# Variants of an antibody Fv against polyhydroxyalkanoic acid system protein

Target, polyhydroxyalkanoic acid system protein: MSVIDVHRAHSLDKAHAREAAETLAQDLSRQFDVNYQWEGDVLRFKRSGVRGQLTIDHNDLHIHLELGMLLRPFKSRIEQEIHSQLDQIIQA

Starting Fv, numbered sequentially along each chain: VH: QVQLVQSGAEVKKPGASVKVSCKAFGYNLTLYLIHWVRQAPGQGLEWVGWIFWDTGITNYAQKFQGRVTMTRDTSISTAYMELSRLRSDDTAVYYCARSKLLRSANDIWGQGTMVTVSS VL: DIQMTQSPSSVSASVGDRVTIACRASESVGGNLNWYQQRPGKAPQLLIYAKNNLYSGVPSRFSGSGSGTDFTLTINSLQPEDFATYYCQQFYQLPVTFGGGTKLEIK

In silico complex, binder last:
């Protein structure tokens, strides 16, 4: 089981942090063909071979993804893309 | 407009090698797999292997291990498949096709390249 | 390797008919079963991915169903452009494998 665990600091208020999280989830859904849904302040991702969540705190966005066996060789590149998307969404 | 455009038909003798190209137009290949699939005349589809565009990591069907090499040149958005020690039963149309890492489906295919191996 | 068996190998039908094509895997492929259409002299085109999702631009007369090892492609109200060969594909595990194809011919 390969794990991607990313934290990104932010200074957004709750509404804007939620918009940023939704934008990230939409981008990841499009790029990686995963579904997501909100459960309170947690976005959950599900697809065969991927399980994960995005958690919003008042000063932190936390992405946790568990990658199945076929995706292990791609872990670093997926993690790099998540950082790139966060850079565009939060620090823009 | 997304497309994959392959190199032209090849005629080869047994024992030779062939290298087929597959150029992408209209999109970035980031986070895509480029698959190669062949089809002998009158036959079905046979998976040869894939290359991960971003890193160049490959996976080949066991039948082709040791005879096939897949590469890509990111500067010209082109993937390649080279098949060596050709024999007559390698005569086929060779297709490239892409998939996203997680979709596990080939949504865009090249037009195919006929490779004929005859003495 | 997961072997994919399609049946029938060919079928004759008329415009307007309903046609069902079966695909059986030698072991479970979960929901990672795709369907392609190939017209003579052309590359395959994706119809259905993940057993029952229509790919963008595919007419709603195409549908997929099934689970585990047994899958079905259904074409309602055949049109002239539907006469082609159909392939199933599993991409649940490596190596990727295809069914032997089903040729749909005009009666």
């Amino acid at each position: 089981m390969s794990v991607i665990d990313v934290h990104r600091a932010h200074s957004l208020d709750k509404a804007h942090a939620r918009e940023a999280a939704e934008t990230l989830a939409q981008d990841l859904s499009r790029q990686f063909d995963v579904n997501y849904q909100w459960e309170g302040d947690v976005l959950r991702f599900k697809r065969s071979g991927v399980r994960g969540q995005l958690t919003i705190d008042h000063n932190d966005l936390h992405i946790h993804l568990e990658l199945g066996m076929l995706l292990r060789p791609f872990k670093s590149r997926i993690e790099q893309e998540i950082h790139s998307q966060l850079d565009q969404i939060i620090q823009a | 407009q997304v497309q994959l455009v392959q190199s032209g038909a090849e005629v080869k003798k047994p024992g030779a090698s062939v290298k087929v190209s597959c150029k992408a137009f209209g999109y970035n290949l980031t986070l895509y797999l480029i698959h190669w699939v062949r089809q002998a005349p009158g036959q079905g589809l046979e998976w040869v292997g894939w290359i991960f565009w971003d890193t160049g990591i490959t996976n080949y069907a066991q039948k082709f291990q040791g005879r096939v090499t897949m590469t890509r040149d990111t500067s010209i958005s082109t993937a390649y498949m080279e098949l060596s020690r050709l024999r007559s039963d390698d005569t086929a149309v060779y297709y490239c096709a892409r998939s996203k890492l997680l979709r596990s489906a080939n949504d865009i295919w090249g037009q195919g390249t006929m490779v004929t191996v005859s003495s | 390797d997961i072997q994919m068996t399609q049946s029938p190998s060919s079928v004759s039908a008329s415009v307007g008919d309903r046609v069902t094509i079966a695909c059986r895997a030698s072991e479970s492929v979960g929901g990672n079963l795709n369907w392609y259409q190939q017209r003579p002299g052309k590359a395959p085109q994706l119809l259905i991915y993940a057993k029952n999702n229509l790919y963008s631009g595919v007419p709603s007369r195409f549908s997929g169903s099934g689970s585990g090892t047994d899958f079905t492609l259904t074409i309602n109200s055949l049109q002239p452009e539907d006469f082609a060969t159909y392939y199933c594909q599993q991409f649940y595990q490596l190596p990727v494998t295809f069914g032997g194809g089903t040729k749909l011919e005009i009666k």

All structures and binding changes came from computational predictions of each variant's interface, and none was measured.

Variant 1. The starting design, which served as the first reference, received two heavy-chain edits: D to T at position 54 and L to I at position 102. D54 had formed a salt bridge with target R77, while L102 had rested against target F32, V50 and L71 and made a backbone hydrogen bond to target R47. Computed binding went down. The complex could not be modelled with confidence, so the lost charge and the altered side-chain branching both remained possible causes.

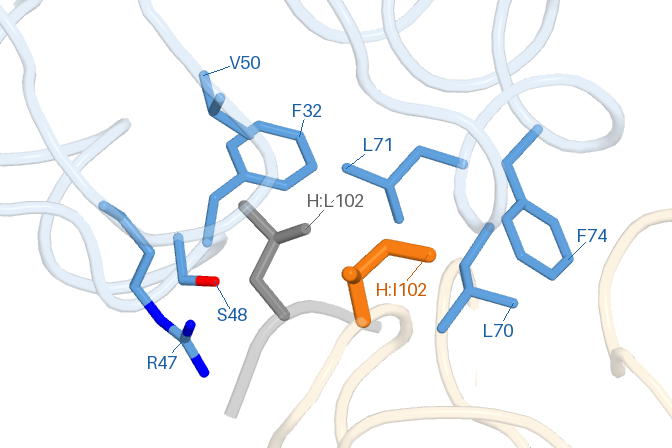
Heavy-chain L to I at position 102, overlaid on the reference pose near target F32, V50 and L71, with the old side chain in gray, the new in orange and target residues in blue. The close-ups each come from a single predicted structure, whose polar contacts are dashed; the discussion ignores those that don't recur across predictions.

Variant 2. T to F at heavy-chain position 30 was combined with L to G at light-chain position 94. T30 had only grazed target R77 and E81, and L94 had packed against target L70. The pair was predicted to be deleterious. No reliable pose emerged, though the ring may have crowded the interface, or glycine may have given up a useful hydrophobic contact.

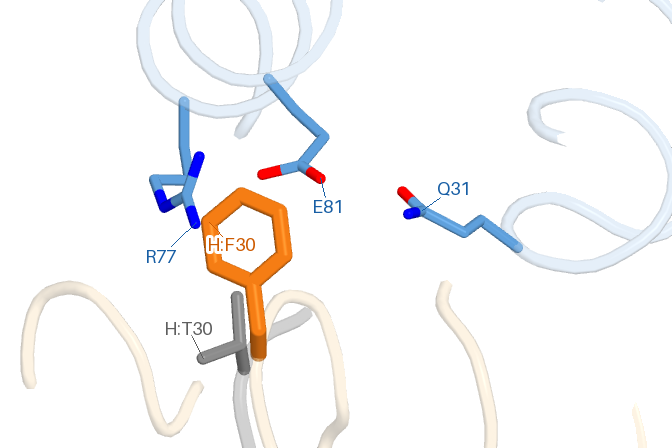
Heavy-chain T to F at position 30, overlaid on the reference pose beside target Q31, R77 and E81.

Variant 3. The heavy-chain edits were L to E at position 31 and L to Q at position 102. L31 had contacted target F32, R77 and E81, and L102 had lain on target F32, V50 and L71. Computed binding fell. The new contacts were uncertain, but polar side chains would plausibly pack poorly around target F32, and glutamate might also be repelled by target E81.

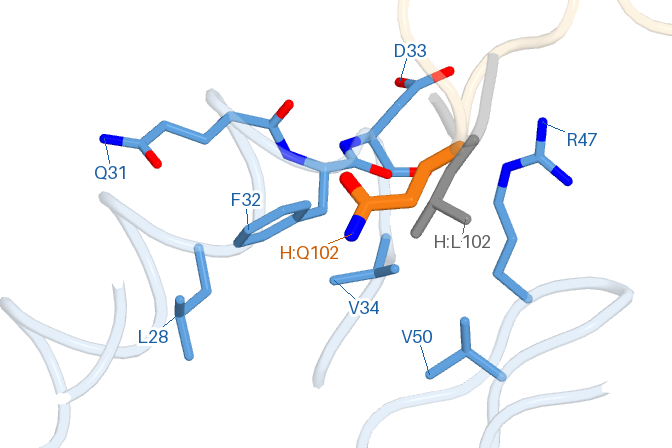
Heavy-chain L to Q at position 102, overlaid on the reference pose near target F32, R47 and V50.

Variant 4. The only edit was L to M at heavy-chain position 101, in CDR-H3, where leucine had packed against target F74 and I78. It was predicted to be deleterious. Methionine could not be placed reliably. Since it is also hydrophobic, the result suggested that this helical surface preferred the branched, less flexible shape of leucine.

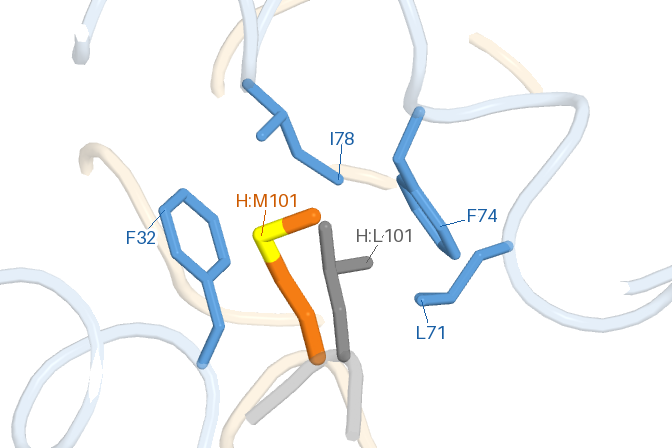
Heavy-chain L to M at position 101, with target F32, L71, F74 and I78.

Variant 5. S to A at heavy-chain position 104 accompanied A to E at light-chain position 50. S104 had brushed target R47, and A50 had made no consistent contact with the target. Computed binding went up, and this variant became the reference. Light-chain E50 lay against target R47 and formed a salt bridge with it, whereas heavy-chain A104 had no stable contact and heavy-chain R103 lost its backbone hydrogen bond to that arginine. The new charge pair was the likeliest explanation, although neither edit was tried alone.

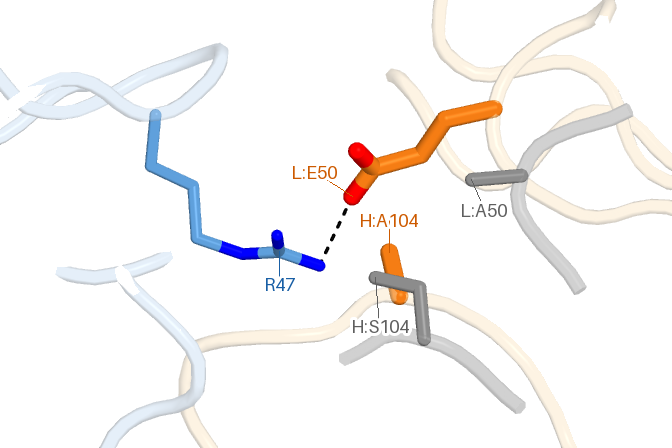
Light-chain A to E at position 50 and heavy-chain S to A at position 104, with target R47.

Variant 6. The edit D to N at heavy-chain position 54 replaced the CDR-H2 aspartate that had been paired with target R77. Computed binding dropped sharply. The prediction gave no dependable pose. Asparagine keeps roughly the size of aspartate but lacks its charge, which pointed to the salt bridge as the important feature and agreed with variant 1.

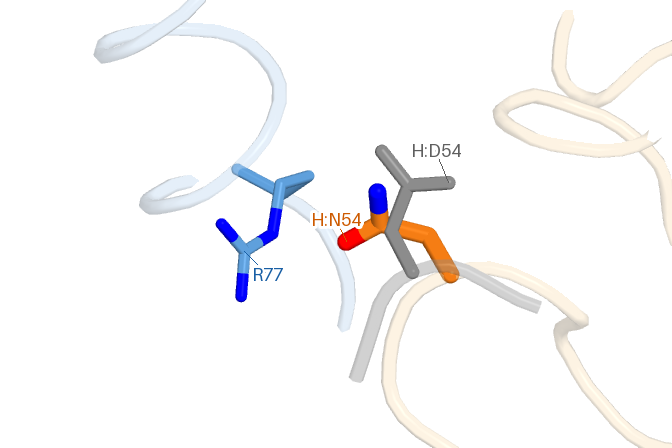
Heavy-chain D to N at position 54, with target R77.

Variant 7. This variant carried L to S at heavy-chain position 102, where leucine had covered target F32, V50 and L71. The edit was predicted to be deleterious. Serine hydrogen-bonded to the backbone of target F32 and, through both its side chain and its backbone, to target R47. Heavy-chain L31 meanwhile lost its packing against target Q31 and F32. The added polar bonds apparently did not make up for the missing hydrophobic contact.

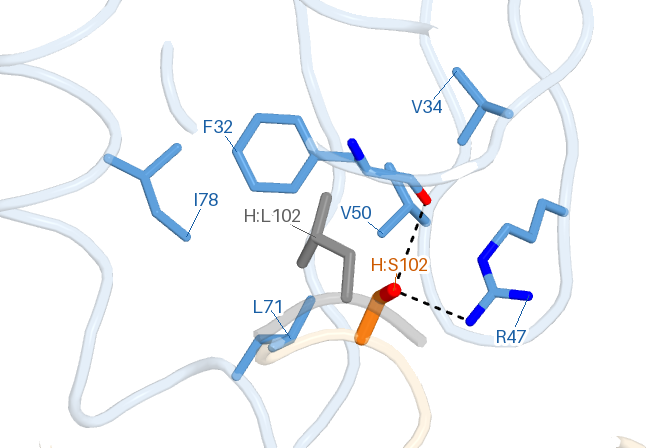
Heavy-chain L to S at position 102, among target F32, R47, V50 and L71.

Variant 8. In CDR-H2, I to R at heavy-chain position 57 altered a residue that had made only glancing contact with target P73. The edit was predicted to be about neutral and was not carried forward. Arginine packed more fully against target P73, suggesting that extra contact at this probably peripheral site added little.

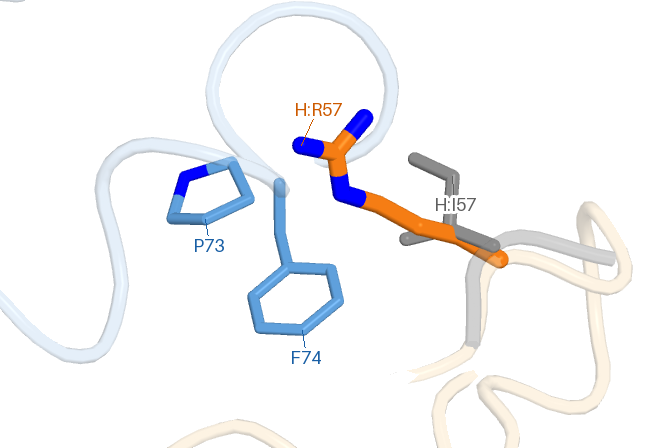
Heavy-chain I to R at position 57, with target P73 and F74.

Variant 9. The leucine lying on target F32, V50 and L71 was exchanged by the edit L to R at heavy-chain position 102. Computed binding went down steeply. No trustworthy arrangement of the complex was obtained. A long, charged side chain was probably hard to bury on this hydrophobic patch, particularly with the positive target R47 nearby.

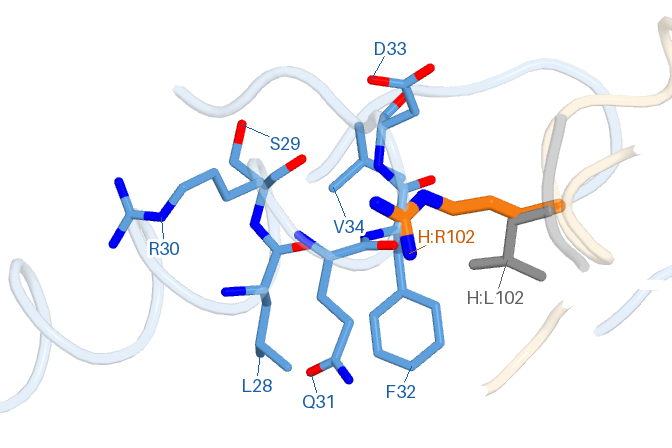
Heavy-chain L to R at position 102, overlaid on the reference pose beside target residues L28 through V34.

Variant 10. The edit was F to T at light-chain position 91, whose ring had leaned on target L70. Computed binding decreased. Threonine scarcely reached that leucine, so the smaller, more polar side chain probably left its hydrophobic surface less well covered.

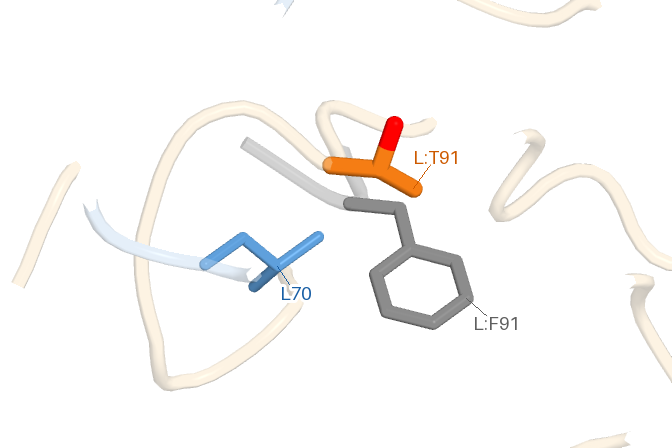
Light-chain F to T at position 91, with target L70.

Variant 11. In CDR-H1, T to S at heavy-chain position 30 changed a residue that had lightly touched target R77. The edit was predicted to be beneficial and was kept in the new reference. Serine formed a hydrogen bond with target R77, while heavy-chain K100 stopped packing against target D33. Because threonine also bears a hydroxyl, removing its methyl group may have allowed a better orientation for that bond.

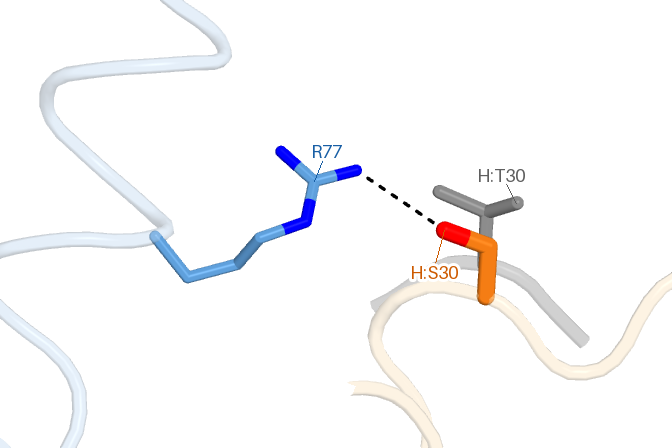
Heavy-chain T to S at position 30, with target R77.

Variant 12. The edit was R to P at heavy-chain position 103. The arginine had formed a salt bridge with target D33 but had also lain against the like-charged target R47. Computed binding rose, making this variant the reference. Proline packed against target D33 and heavy-chain L102 gained contact with target G49, although heavy-chain L31 lost contact with target F32. Relief of charge repulsion, perhaps with a stiffer CDR-H3, seemed to outweigh the lost salt bridge.

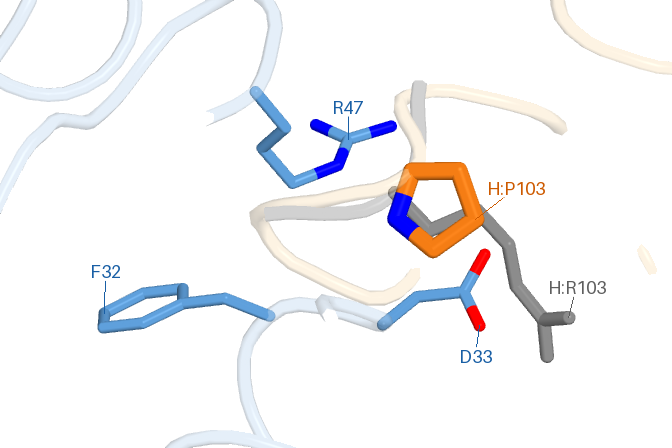
Heavy-chain R to P at position 103, with target F32, D33 and R47.

Variant 13. Two heavy-chain edits were combined: L to M at position 31 and P to R at position 103. L31 had touched target Q31, R77 and E81, and P103 had rested on target D33. Together they were predicted to be strongly deleterious. Methionine contacted target F32, R77 and I78, and arginine restored the salt bridge to target D33. Heavy-chain L102 traded its packing against target R47 and G49 for a backbone hydrogen bond to R47. Undoing the proline edit probably accounted for part of the loss, and methionine may have added to it.

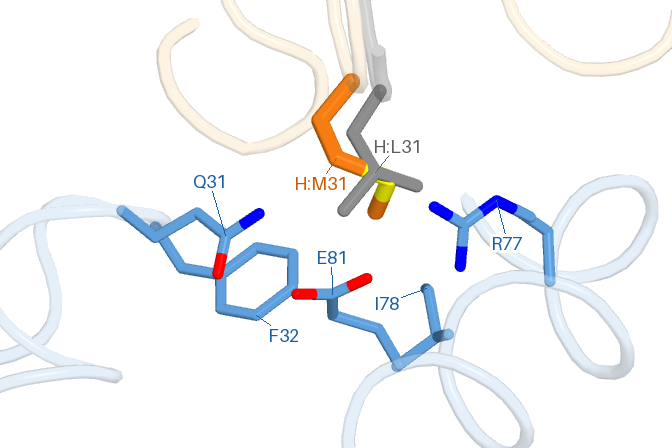
Heavy-chain L to M at position 31, with target Q31, F32, R77, I78 and E81.

Variant 14. The heavy-chain edits were L to Y at position 33 and T to K at position 55. L33 had sat against target F74, and T55 had just reached target R77. Computed binding fell by a large margin. The pose was too uncertain to assign new contacts. Tyrosine may have been too bulky beside target F74, or lysine may have been repelled by target R77.

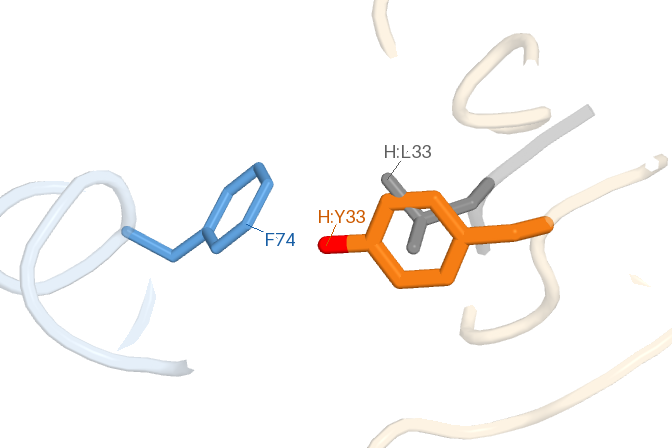
Heavy-chain L to Y at position 33, with target F74.

Variant 15. L to F was introduced at both heavy-chain positions 31 and 102. L31 had contacted target Q31, R77 and E81, and L102 had contacted target F32, R47, G49, V50 and L71. The combination was predicted to be deleterious. Heavy-chain F31 additionally reached target F32 and I78, while F102 kept the leucine's partners except target G49. Elsewhere, heavy-chain K100 lost its hydrogen bond to the backbone of target R30, and heavy-chain L101 lost contact with target I78. One or both rings may have gained room at the expense of their neighbors.

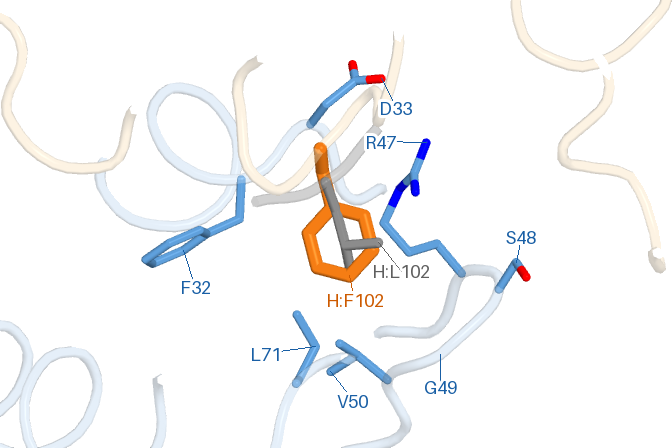
Heavy-chain L to F at position 102, among target F32, R47, G49, V50 and L71.

The best design overall was variant 12, whose computed binding was far above that of the start. It carried heavy-chain T to S at position 30, R to P at position 103 and S to A at position 104, together with light-chain A to E at position 50. Its interface was predicted with confidence.

Final Fv: VH: QVQLVQSGAEVKKPGASVKVSCKAFGYNLSLYLIHWVRQAPGQGLEWVGWIFWDTGITNYAQKFQGRVTMTRDTSISTAYMELSRLRSDDTAVYYCARSKLLPAANDIWGQGTMVTVSS VL: DIQMTQSPSSVSASVGDRVTIACRASESVGGNLNWYQQRPGKAPQLLIYEKNNLYSGVPSRFSGSGSGTDFTLTINSLQPEDFATYYCQQFYQLPVTFGGGTKLEIK

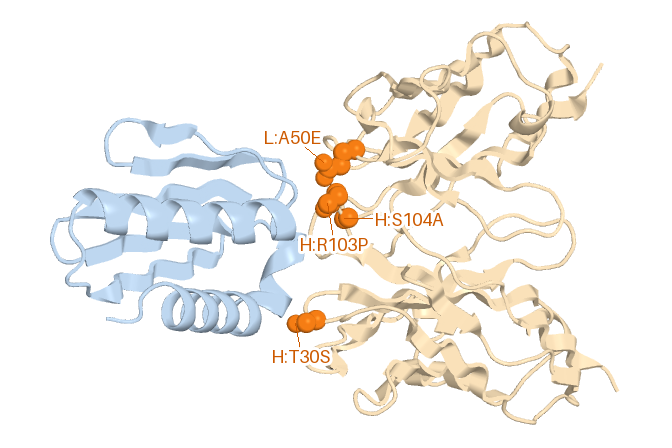
The final complex, with the target in pale blue, the Fv in pale orange and side chains that differ from the start as orange spheres.

Overall, the predictions favored a closely fitted hydrophobic center flanked by partners for target R77 and R47. In the center, heavy-chain L101 covered target L71, F74 and I78, and heavy-chain L102 covered target F32, V50 and L71. Heavy-chain L33, W50 and F52 gathered around target F74. Phenylalanine was preferred to threonine at light-chain position 91, and no variant that replaced heavy-chain L31 came out ahead, although each also carried a second edit.

For target R77, the predictions favored a negative charge at heavy-chain position 54 and a small hydroxyl side chain at heavy-chain position 30. Near target R47, they favored proline over arginine at heavy-chain position 103, and glutamate at light-chain position 50, which was tested only together with heavy-chain A104. They argued against neutralizing heavy-chain D54, placing a positive charge beside target R47, or putting polar or charged residues at heavy-chain position 102. Even hydrophobic replacements for the central leucines, alone or in paired edits, went with lower computed binding, so shape appeared to matter as well as hydrophobicity.